Interviewer: The target is alkylhydroperoxidase, from a family of enzymes that break down peroxides, and the chain here may be one domain of it. The binder is a 71-residue minibinder. These are the two sequences we start from.

Target, alkylhydroperoxidase: MKPRMIPSAELMPEVVQHIQGLYAAAFKGGVPPSTIALMHLRISQINGCSFCVASGSREALDRKETPERVYSVAAWREAPYYTNAERAALALAEAVTRIADRPDPVSDEVWNEARKYYDEKGMSALLIAIAITNVFNRFNVPLKTVAGTMPAPEQ

Starting binder: SADREAARMLIKFVSYGMIKDKELLKSIVKKYLSEGFNKLGKILAEEKKEEMPSQVKKSIEEVVDVLKELS

Predicted starting complex, target first:
Amino acid sequence: MKPRMIPSAELMPEVVQHIQGLYAAAFKGGVPPSTIALMHLRISQINGCSFCVASGSREALDRKETPERVYSVAAWREAPYYTNAERAALALAEAVTRIADRPDPVSDEVWNEARKYYDEKGMSALLIAIAITNVFNRFNVPLKTVAGTMPAPEQ
Amino acid sequence: SADREAARMLIKFVSYGMIKDKELLKSIVKKYLSEGFNKLGKILAEEKKEEMPSQVKKSIEEVVDVLKELS
């Protein structure tokens, strides 16, 4: 099993610089890294990106997330493992990811619930983080990036 | 801190082979990490203490080498 072509970051190396800049800005918005990791997993599940789900799960576990928080995120509405702020961020992440699926895709209810926990800068950080995960999903899915792989280290 | 998370993301990009050009790595460090080189060096040293694959450790070393050249 192999990717359809080499990654865009190799062909257009400036792409990674701009992605890094978006993350650097988002991290200043006060959103916990664990919330970004949960949104990353949920968005990647919705978009069907196996590489992003596998790598995001490994990273979350390496950051000491419990296995339950990692493997239950698809059922976050029912699962007891998330704070109210995390649940609000996950609802926003789902709605923004599905922006084309319905009219008025990010309802006032979803938006106002997130606003209980995040000021305008925090909301901007959430939106940046959500967008970046969608970018990675839209790179990796069409390229058929193989889950569970990392580039081999040079020896 | 925000710089710590940005440094962790940078290590991730290096470890996935997304940043192979040393001058690009220097540009990213200069532009997007706001703490001084000594603080970034300390952050990277603490990340190396974690149990991790050898590829990730090598990636941290590549970033540390860039910091030494910029100092």
């Amino acid at each position: 099993m192999k990717p359809r072509m080499i990654p865009s970051a190799e062909l257009m190396p400036e792409v990674v610089q701009h992605i890094q800049g978006l993350y650097a800005a988002a991290f200043k918005g006060g959103v916990p890294p664990s919330t970004i990791a949960l949104m990353h997993l949920r968005i990647s599940q919705i978009n069907g990106c196996s590489f992003c789900v596998a790598s995001g799960s490994r990273e979350a576990l390496d950051r000491k997330e419990t296995p339950e928080r990692v493997y239950s995120v698809a059922a976050w509405r029912e699962a007891p493992y998330y704070t109210n702020a995390e649940r609000a961020a996950l609802a926003l992440a789902e709605a923004v990811t599905r922006i084309a699926d319905r009219p008025d895709p990010v309802s006032d209810e979803v938006w106002n619930e997130a606003r209980k926990y995040y000021d305008e800068k925090g909301m901007s950080a959430l939106l940046i983080a959500i967008a970046i995960t969608n970018v990675f999903n839209r790179f990796n899915v069409p390229l058929k990036t193989v889950a569970g792989t990392m580039p081999a280290p040079e020896q | 801190s925000a710089d710590r998370e940005a440094a962790r993301m940078l290590i991730k990009f290096v470890s996935y082979g997304m940043i192979k050009d040393k001058e690009l790595l220097k540009s990213i460090v200069k532009k997007y990490l706001s703490e001084g080189f000594n603080k970034l060096g300390k952050i990277l040293a603490e990340e190396k203490k974690e149990e991790m694959p050898s590829q990730v450790k090598k990636s941290i070393e590549e970033v540390v080498d860039v910091l030494k050249e910029l100092s």

Interviewer: Where does the binder sit?

Designer: Mostly against target helices. Y23, A24, F27 and P33 offer nonpolar surface, Q17 and Q20 add polar groups, and E59 and R63 carry opposite charges. V16 and F136 lie at another part of the site, as do the loop residues M150 and P151. The binder covers this with helix 1, helix 2 and the loop between them, plus a little of helix 4. The structures are modelled and so are the outcomes, so every binding effect here is a prediction, not a measurement. Each variant is compared with the reference, meaning the best design so far.

Interviewer: Take L10A first. What does leucine do there?

Designer: L10 is on helix 1 and makes only slight contact with the target's Q20. The variant is a poorer predicted binder, so the starting design remains the reference. The model gives no reliable placement for A10, so its contacts can't be read. Alanine is much smaller, and the lost nonpolar bulk may matter, though so light a contact explains little.

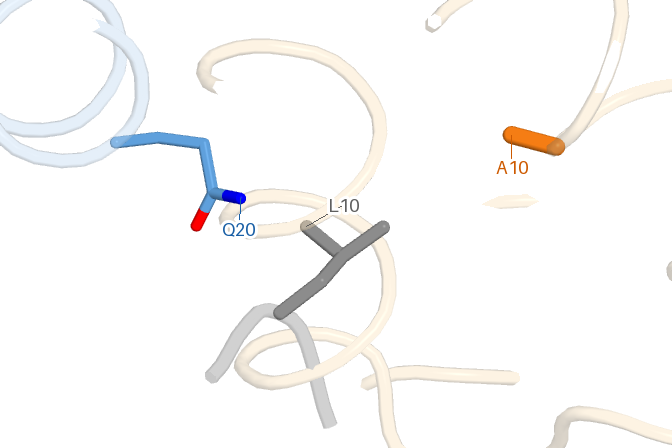
L10A near the target's Q20, laid onto the earlier design's pose, with the old side chain gray, the new one orange and target residues blue. The close-ups each come from a single predicted structure, whose polar contacts are dashed; the text goes by what most predictions agree on, which may be fewer bonds.

Interviewer: Next is Y32N, on helix 2. What is the tyrosine touching?

Designer: The binder's Y32 lies against Q17 and G21 of the target. With asparagine there, binding is predicted to weaken, and the reference stays put. N32 has no pose we can trust. Asparagine is polar but smaller and has no aromatic ring, so losing the broad ring is a plausible cause.

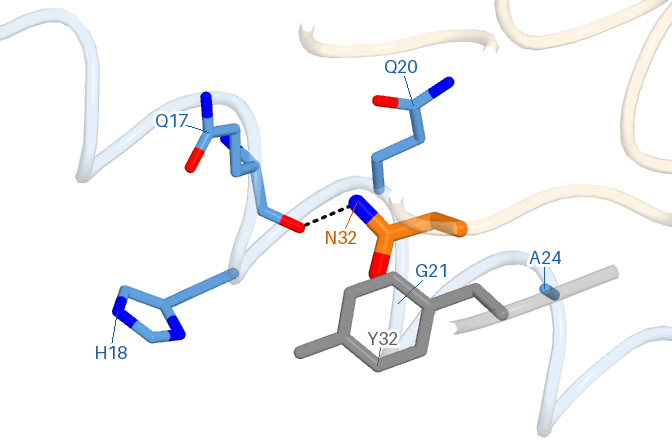
Y32N beside the target's Q17, Q20, G21 and A24.

Interviewer: Now E5W, a charged residue exchanged for a large aromatic one.

Designer: E5, on helix 1, contacts the target's F27 and P33 and forms a salt bridge with R63. The variant is inferior by the score and isn't carried forward. The model is unsure where W5 goes. Tryptophan could suit F27 and P33, but it has no negative charge to offer R63, and that is probably the cost.

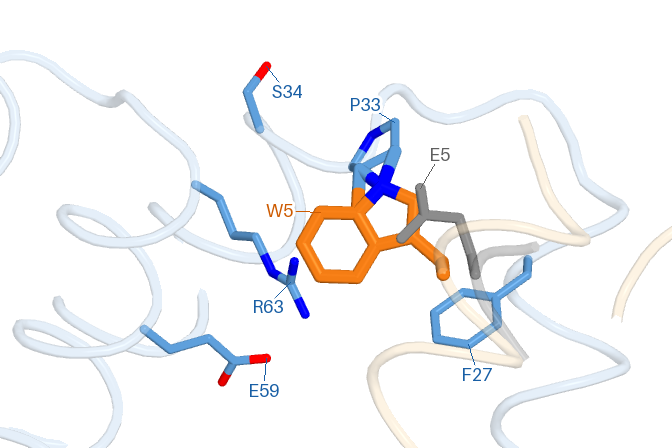
E5W with the target's F27, P33, E59 and R63.

Interviewer: Back to position 32, this time with Y32A. The reference still has tyrosine against Q17 and G21. Does a small nonpolar residue do the job?

Designer: Not by this prediction: the variant is a poorer predicted binder, and Y32 remains. A32 also comes without a dependable pose. Alanine and asparagine differ in polarity, but both lack the ring, so the two results together point to the aromatic side chain as the useful feature.

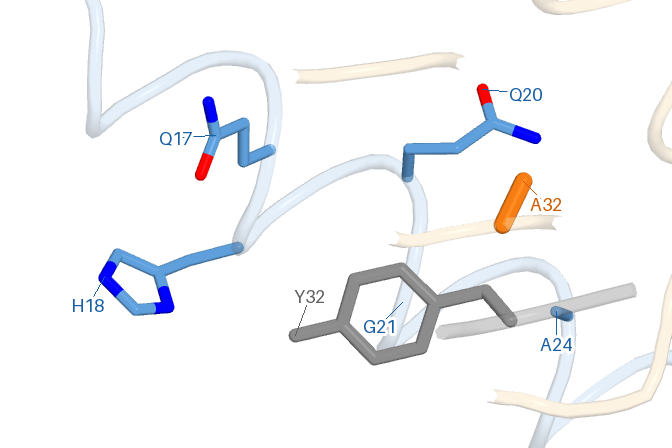
Y32A facing the target's Q17, Q20, G21 and A24.

Interviewer: The next variant carries three mutations, M9L/F13A/Q55S. What do the old residues contact?

Designer: M9 and F13 are on helix 1. M9 touches the target's Y23 and F27, while F13 reaches V16, I19, Q20, Y23 and F136, the widest set of contacts in the starting design. Q55, on helix 4, touches M150. The triple variant is predicted to weaken binding, so the reference is unchanged. None of the three new residues is confidently placed. Cutting F13 down to alanine removes a large aromatic group and looks a likely contributor, but the mutations come together and the loss can't be assigned to one.

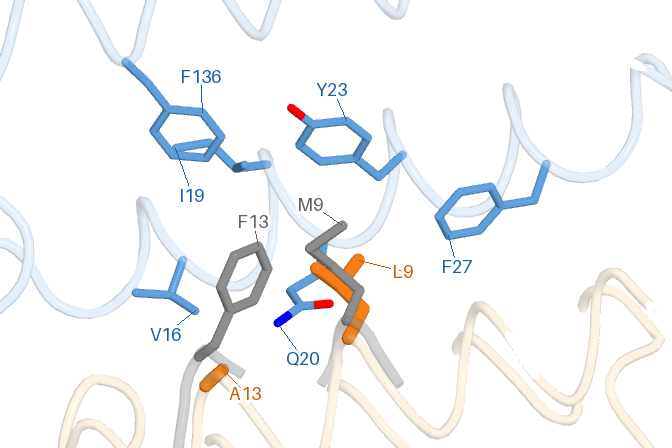
F13A and M9L near the target's V16, I19, Y23, F27 and F136.

Interviewer: E5Y returns to position 5. Tyrosine is aromatic like tryptophan, but smaller and with a hydroxyl. Does that change the result?

Designer: The starting point is the same: E5 against F27 and P33, with its salt bridge to R63. The variant ranks below the reference and is dropped. Y5's position is uncertain in the model. Like tryptophan, tyrosine brings a ring but no acid, so the missing negative charge near R63 is an explanation that fits both.

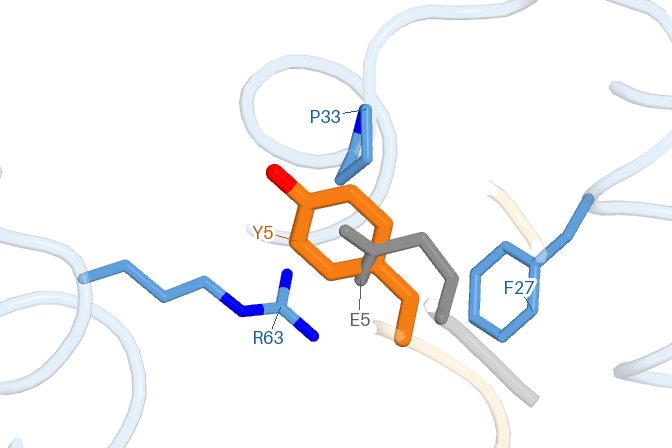
E5Y beside the target's F27, P33 and R63.

Interviewer: M18V moves to the loop after helix 1. What is at stake?

Designer: M18 touches V16 and F136 on the target, a nonpolar pair. Valine is nonpolar too, yet the variant is inferior by the score, and methionine stays. V18 can't be placed with confidence. Since polarity is kept, the shorter side chain is the simplest suspect: it may fill less of the space beside V16 and F136.

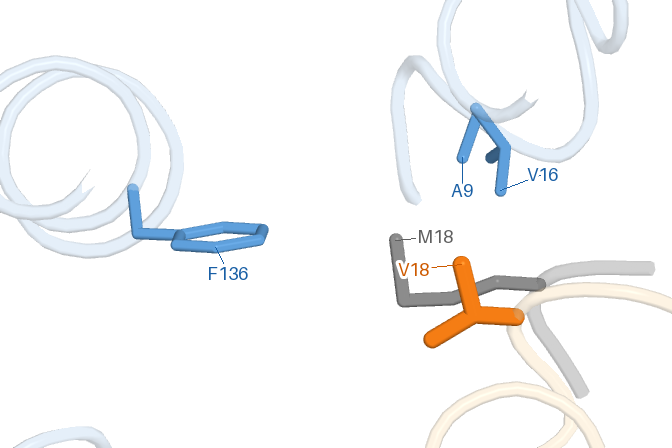
M18V near the target's V16 and F136.

Interviewer: Another triple: L10K/M18P/I28E.

Designer: L10 has its light contact with Q20, M18 touches V16 and F136, and I28, on helix 2, lies against Q17 and Q20. Binding is predicted to weaken with all three changed, so the reference stands. The model offers no firm pose for any of them. Two of the mutations put a charge where a nonpolar side chain was, and the third puts a rigid proline in the loop. Any of these could hurt, and this variant doesn't separate them.

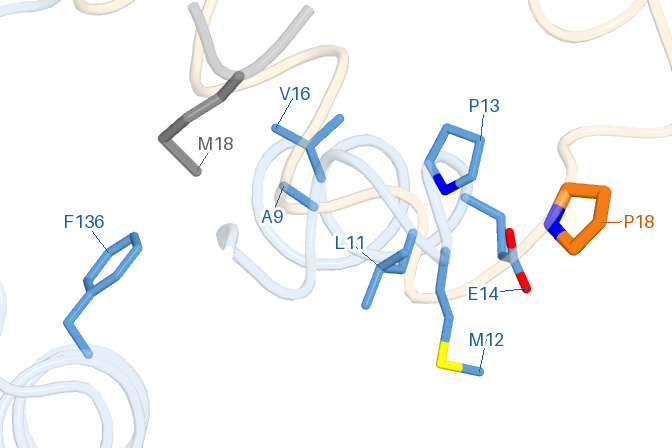
M18P, laid onto the earlier design's pose, among target residues including P13, V16 and F136.

Interviewer: L10F keeps position 10 nonpolar and makes it larger. Does more surface help near Q20?

Designer: The leucine it replaces only grazes Q20. The variant is a poorer predicted binder, and L10 is retained. F10's placement is unclear. Alanine is smaller than leucine and phenylalanine is bulkier, and both lose, so leucine's intermediate size may be what suits this spot.

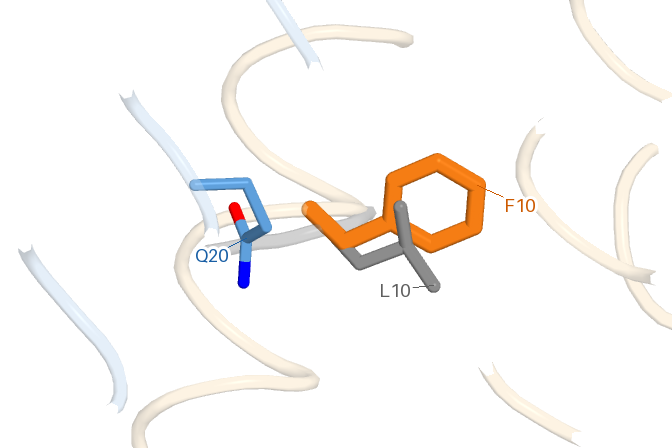
L10F beside the target's Q20.

Interviewer: G17A adds just one methyl group, in the loop after helix 1.

Designer: G17 has a faint contact with the target's P151. Even so, the variant falls below the reference by the score and isn't kept. No credible pose shows where A17 ends up. The extra methyl may be unwelcome in a tight loop, but the contacts themselves don't explain the result.

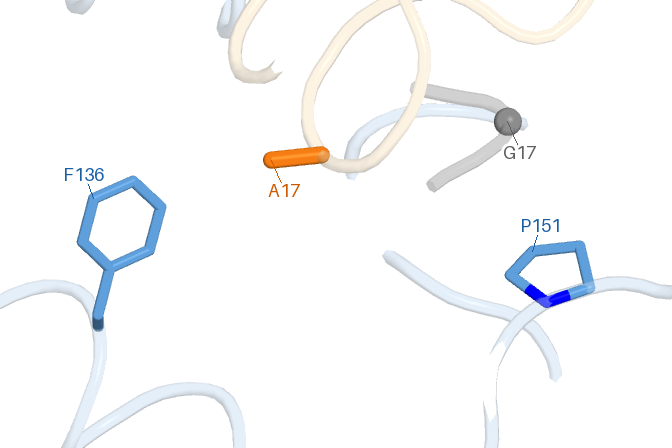
G17A, laid onto the earlier design's pose, with the target's F136 and P151.

Interviewer: I28V is a gentle trim on helix 2. What does the isoleucine hold?

Designer: It lies against Q17 and Q20 of the target. Valine is predicted to weaken binding, so I28 stays in the reference. The new side chain's contacts can't be read from an unreliable pose. Valine is one carbon smaller and just as nonpolar, so a little lost bulk is the likeliest reason.

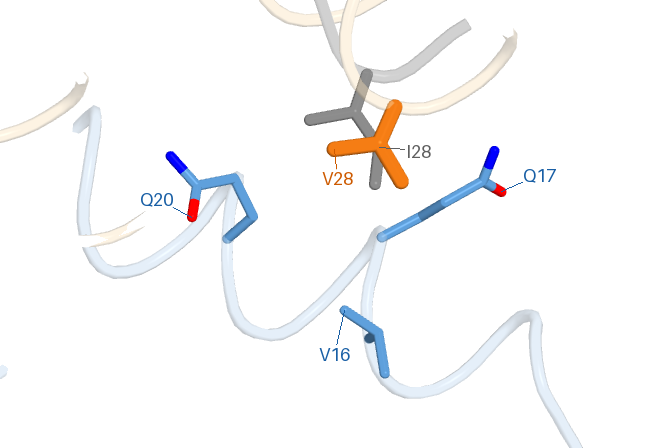
I28V facing the target's V16, Q17 and Q20.

Interviewer: F37Y adds a hydroxyl to a loop residue beyond helix 2. What does F37 touch?

Designer: Nothing consistently on the target. The variant is a better predicted binder and becomes the new reference. Y37 has no lasting target contact either. The differences appear elsewhere: the binder's A6 now touches F27, and its V56 touches M150. The contacts at position 37 don't explain the gain.

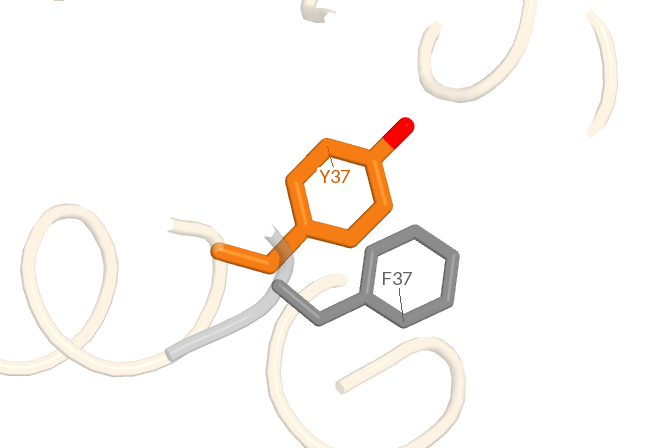
F37Y, with no target residue close enough to be drawn.

Interviewer: On that new reference, K31R keeps the positive charge on helix 2. What is the lysine doing?

Designer: K31 only brushes the target's Q17. The variant is inferior by the score, and the reference keeps its lysine. R31 isn't placed with any certainty. The charge is unchanged, so arginine's greater bulk is a possible cause, but such a slight contact gives little to judge by.

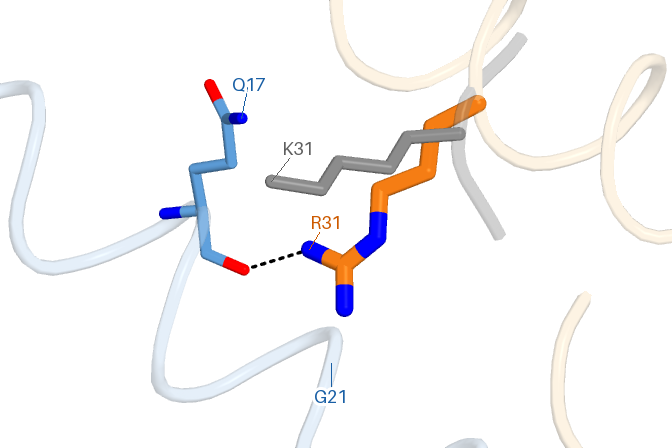
K31R near the target's Q17 and G21.

Interviewer: E35M swaps a charged residue on helix 2 for a nonpolar one. Does E35 have a partner?

Designer: No stable one on the target. The variant is superior by the score and replaces the reference. M35 now lies against A24 and A25, and its backbone hydrogen-bonds to K28. Y32 gains contact and a hydrogen bond with Q20, and Y37 hydrogen-bonds to the backbone of A24. In exchange, A2 loses K28, while A6 loses a backbone hydrogen bond to Q20 and L10 its contact there. A nonpolar side chain probably suits the two alanines better than a charged one.

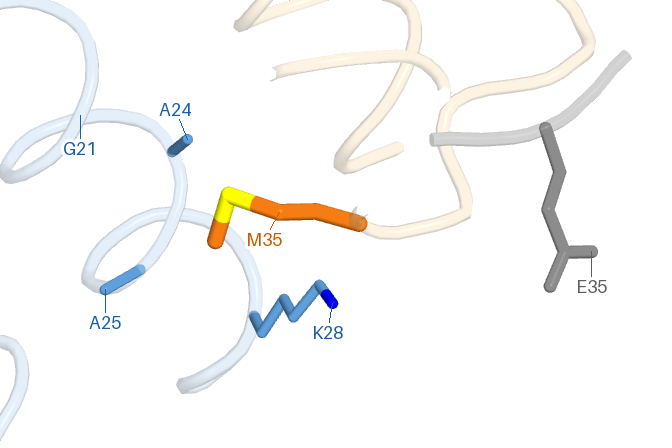
E35M with the target's A24, A25 and K28, the old binder laid onto the new pose.

Interviewer: Now K31Q/Q55K/S59A, with one mutation on helix 2 and two on helix 4. What are they replacing?

Designer: In the current reference, none of K31, Q55 and S59 has a steady contact with the target. The triple variant is a far better predicted binder and is carried forward. Q31's side chain hydrogen-bonds to the backbone of Q17, and S27 also hydrogen-bonds to Q17. K55 and A59 still make no steady contact. An uncharged, polar glutamine plausibly suits that spot, but the mutations arrive together, so the large gain can't be credited to Q31 alone.

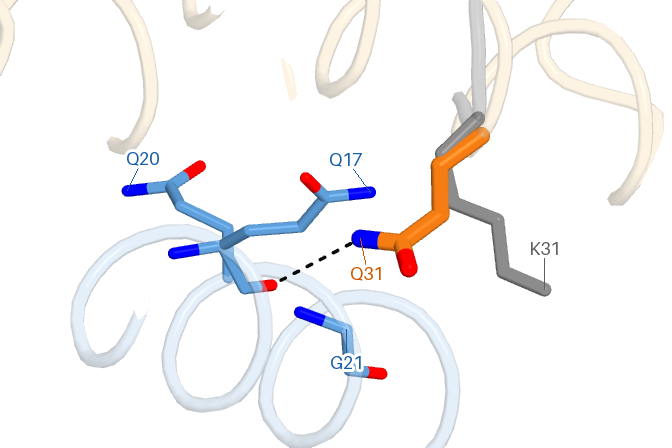
K31Q beside the target's Q17, Q20 and G21.

Interviewer: A6T changes a small helix 1 residue. What does the alanine contact?

Designer: The target's F27. The variant is predicted to weaken binding by a wide margin, so alanine stays. T6 makes only weak contact with A24 and F27. K55 picks up P151, but Q31 loses its hydrogen bond to the backbone of Q17. Threonine is larger and more polar than alanine, which may fit poorly against F27.

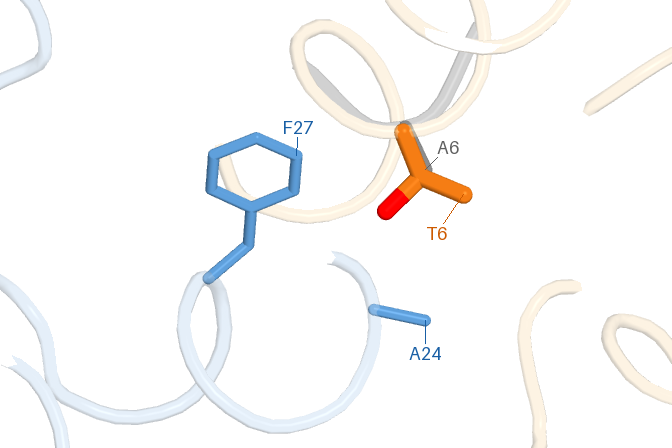
A6T near the target's A24 and F27.

Interviewer: E5D keeps the acid at position 5 but shortens it. The glutamate still touches F27 and P33 and pairs with R63. Is the shorter acid enough?

Designer: It is more than enough by this prediction: the variant is a better predicted binder and becomes the reference. D5 still touches F27 and P33, yet the salt bridge with R63 is no longer seen. The listed contacts therefore don't explain the gain. What can be said is that the negative charge stays near R63, unlike with tryptophan or tyrosine.

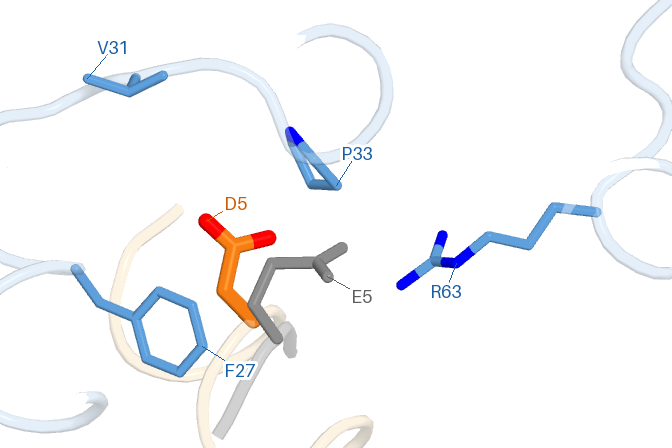
E5D with the target's F27, V31, P33 and R63.

Interviewer: So which design ends up best?

Designer: The one carrying E5D, K31Q, E35M, F37Y, Q55K and S59A together. It is a far better predicted binder than the starting design, and its modelled interface is confident.

Final binder: SADRDAARMLIKFVSYGMIKDKELLKSIVKQYLSMGYNKLGKILAEEKKEEMPSKVKKAIEEVVDVLKELS

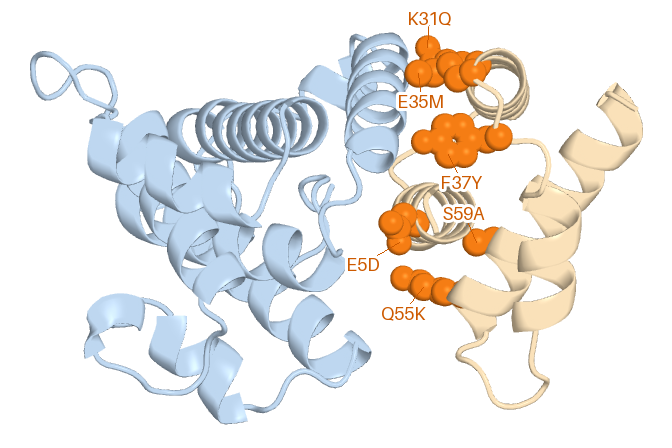
The whole final complex, with the target pale blue, the binder pale orange and the side chains that differ from the start as orange spheres.

Interviewer: What does this target want from a binder?

Designer: The predictions favor a nonpolar core on helix 1, with charge and hydrogen bonds placed around it. F13 makes the most contacts, reaching V16, I19, Q20, Y23 and F136, with M9 beside it on Y23 and F27. Keeping both large and nonpolar is sensible, though they were changed only together. Position 6 favors something small against F27. Position 10 favors leucine over alanine or phenylalanine, and in the loop, G17 and M18 are both favored over the single replacements tried.

Interviewer: And the charged and polar positions?

Designer: Position 5 favors an acid near R63, with aspartate ahead of glutamate and both aromatics behind. K12 pairs with the target's E59 and is worth keeping, though no variant tests it. R8 sits near R63 with the same charge, an untested weak point. On helix 2, I28 is favored over valine, and Y32 needs its ring against Q17, Q20 and their neighbors. Methionine at 35 suits A24 and A25. Glutamine at 31 can reach the backbone of Q17, but its own share of the gain is unknown. Tyrosine is favored at 37, where it hydrogen-bonds to the backbone of A24 in the final model.

Interviewer: What should a designer avoid?

Designer: Trimming nonpolar side chains that already fit, adding bulk at positions 6 or 10, and giving up the acid at position 5. Charges at positions 10 and 28 are also doubtful, though they were tried only together and alongside a proline in the loop.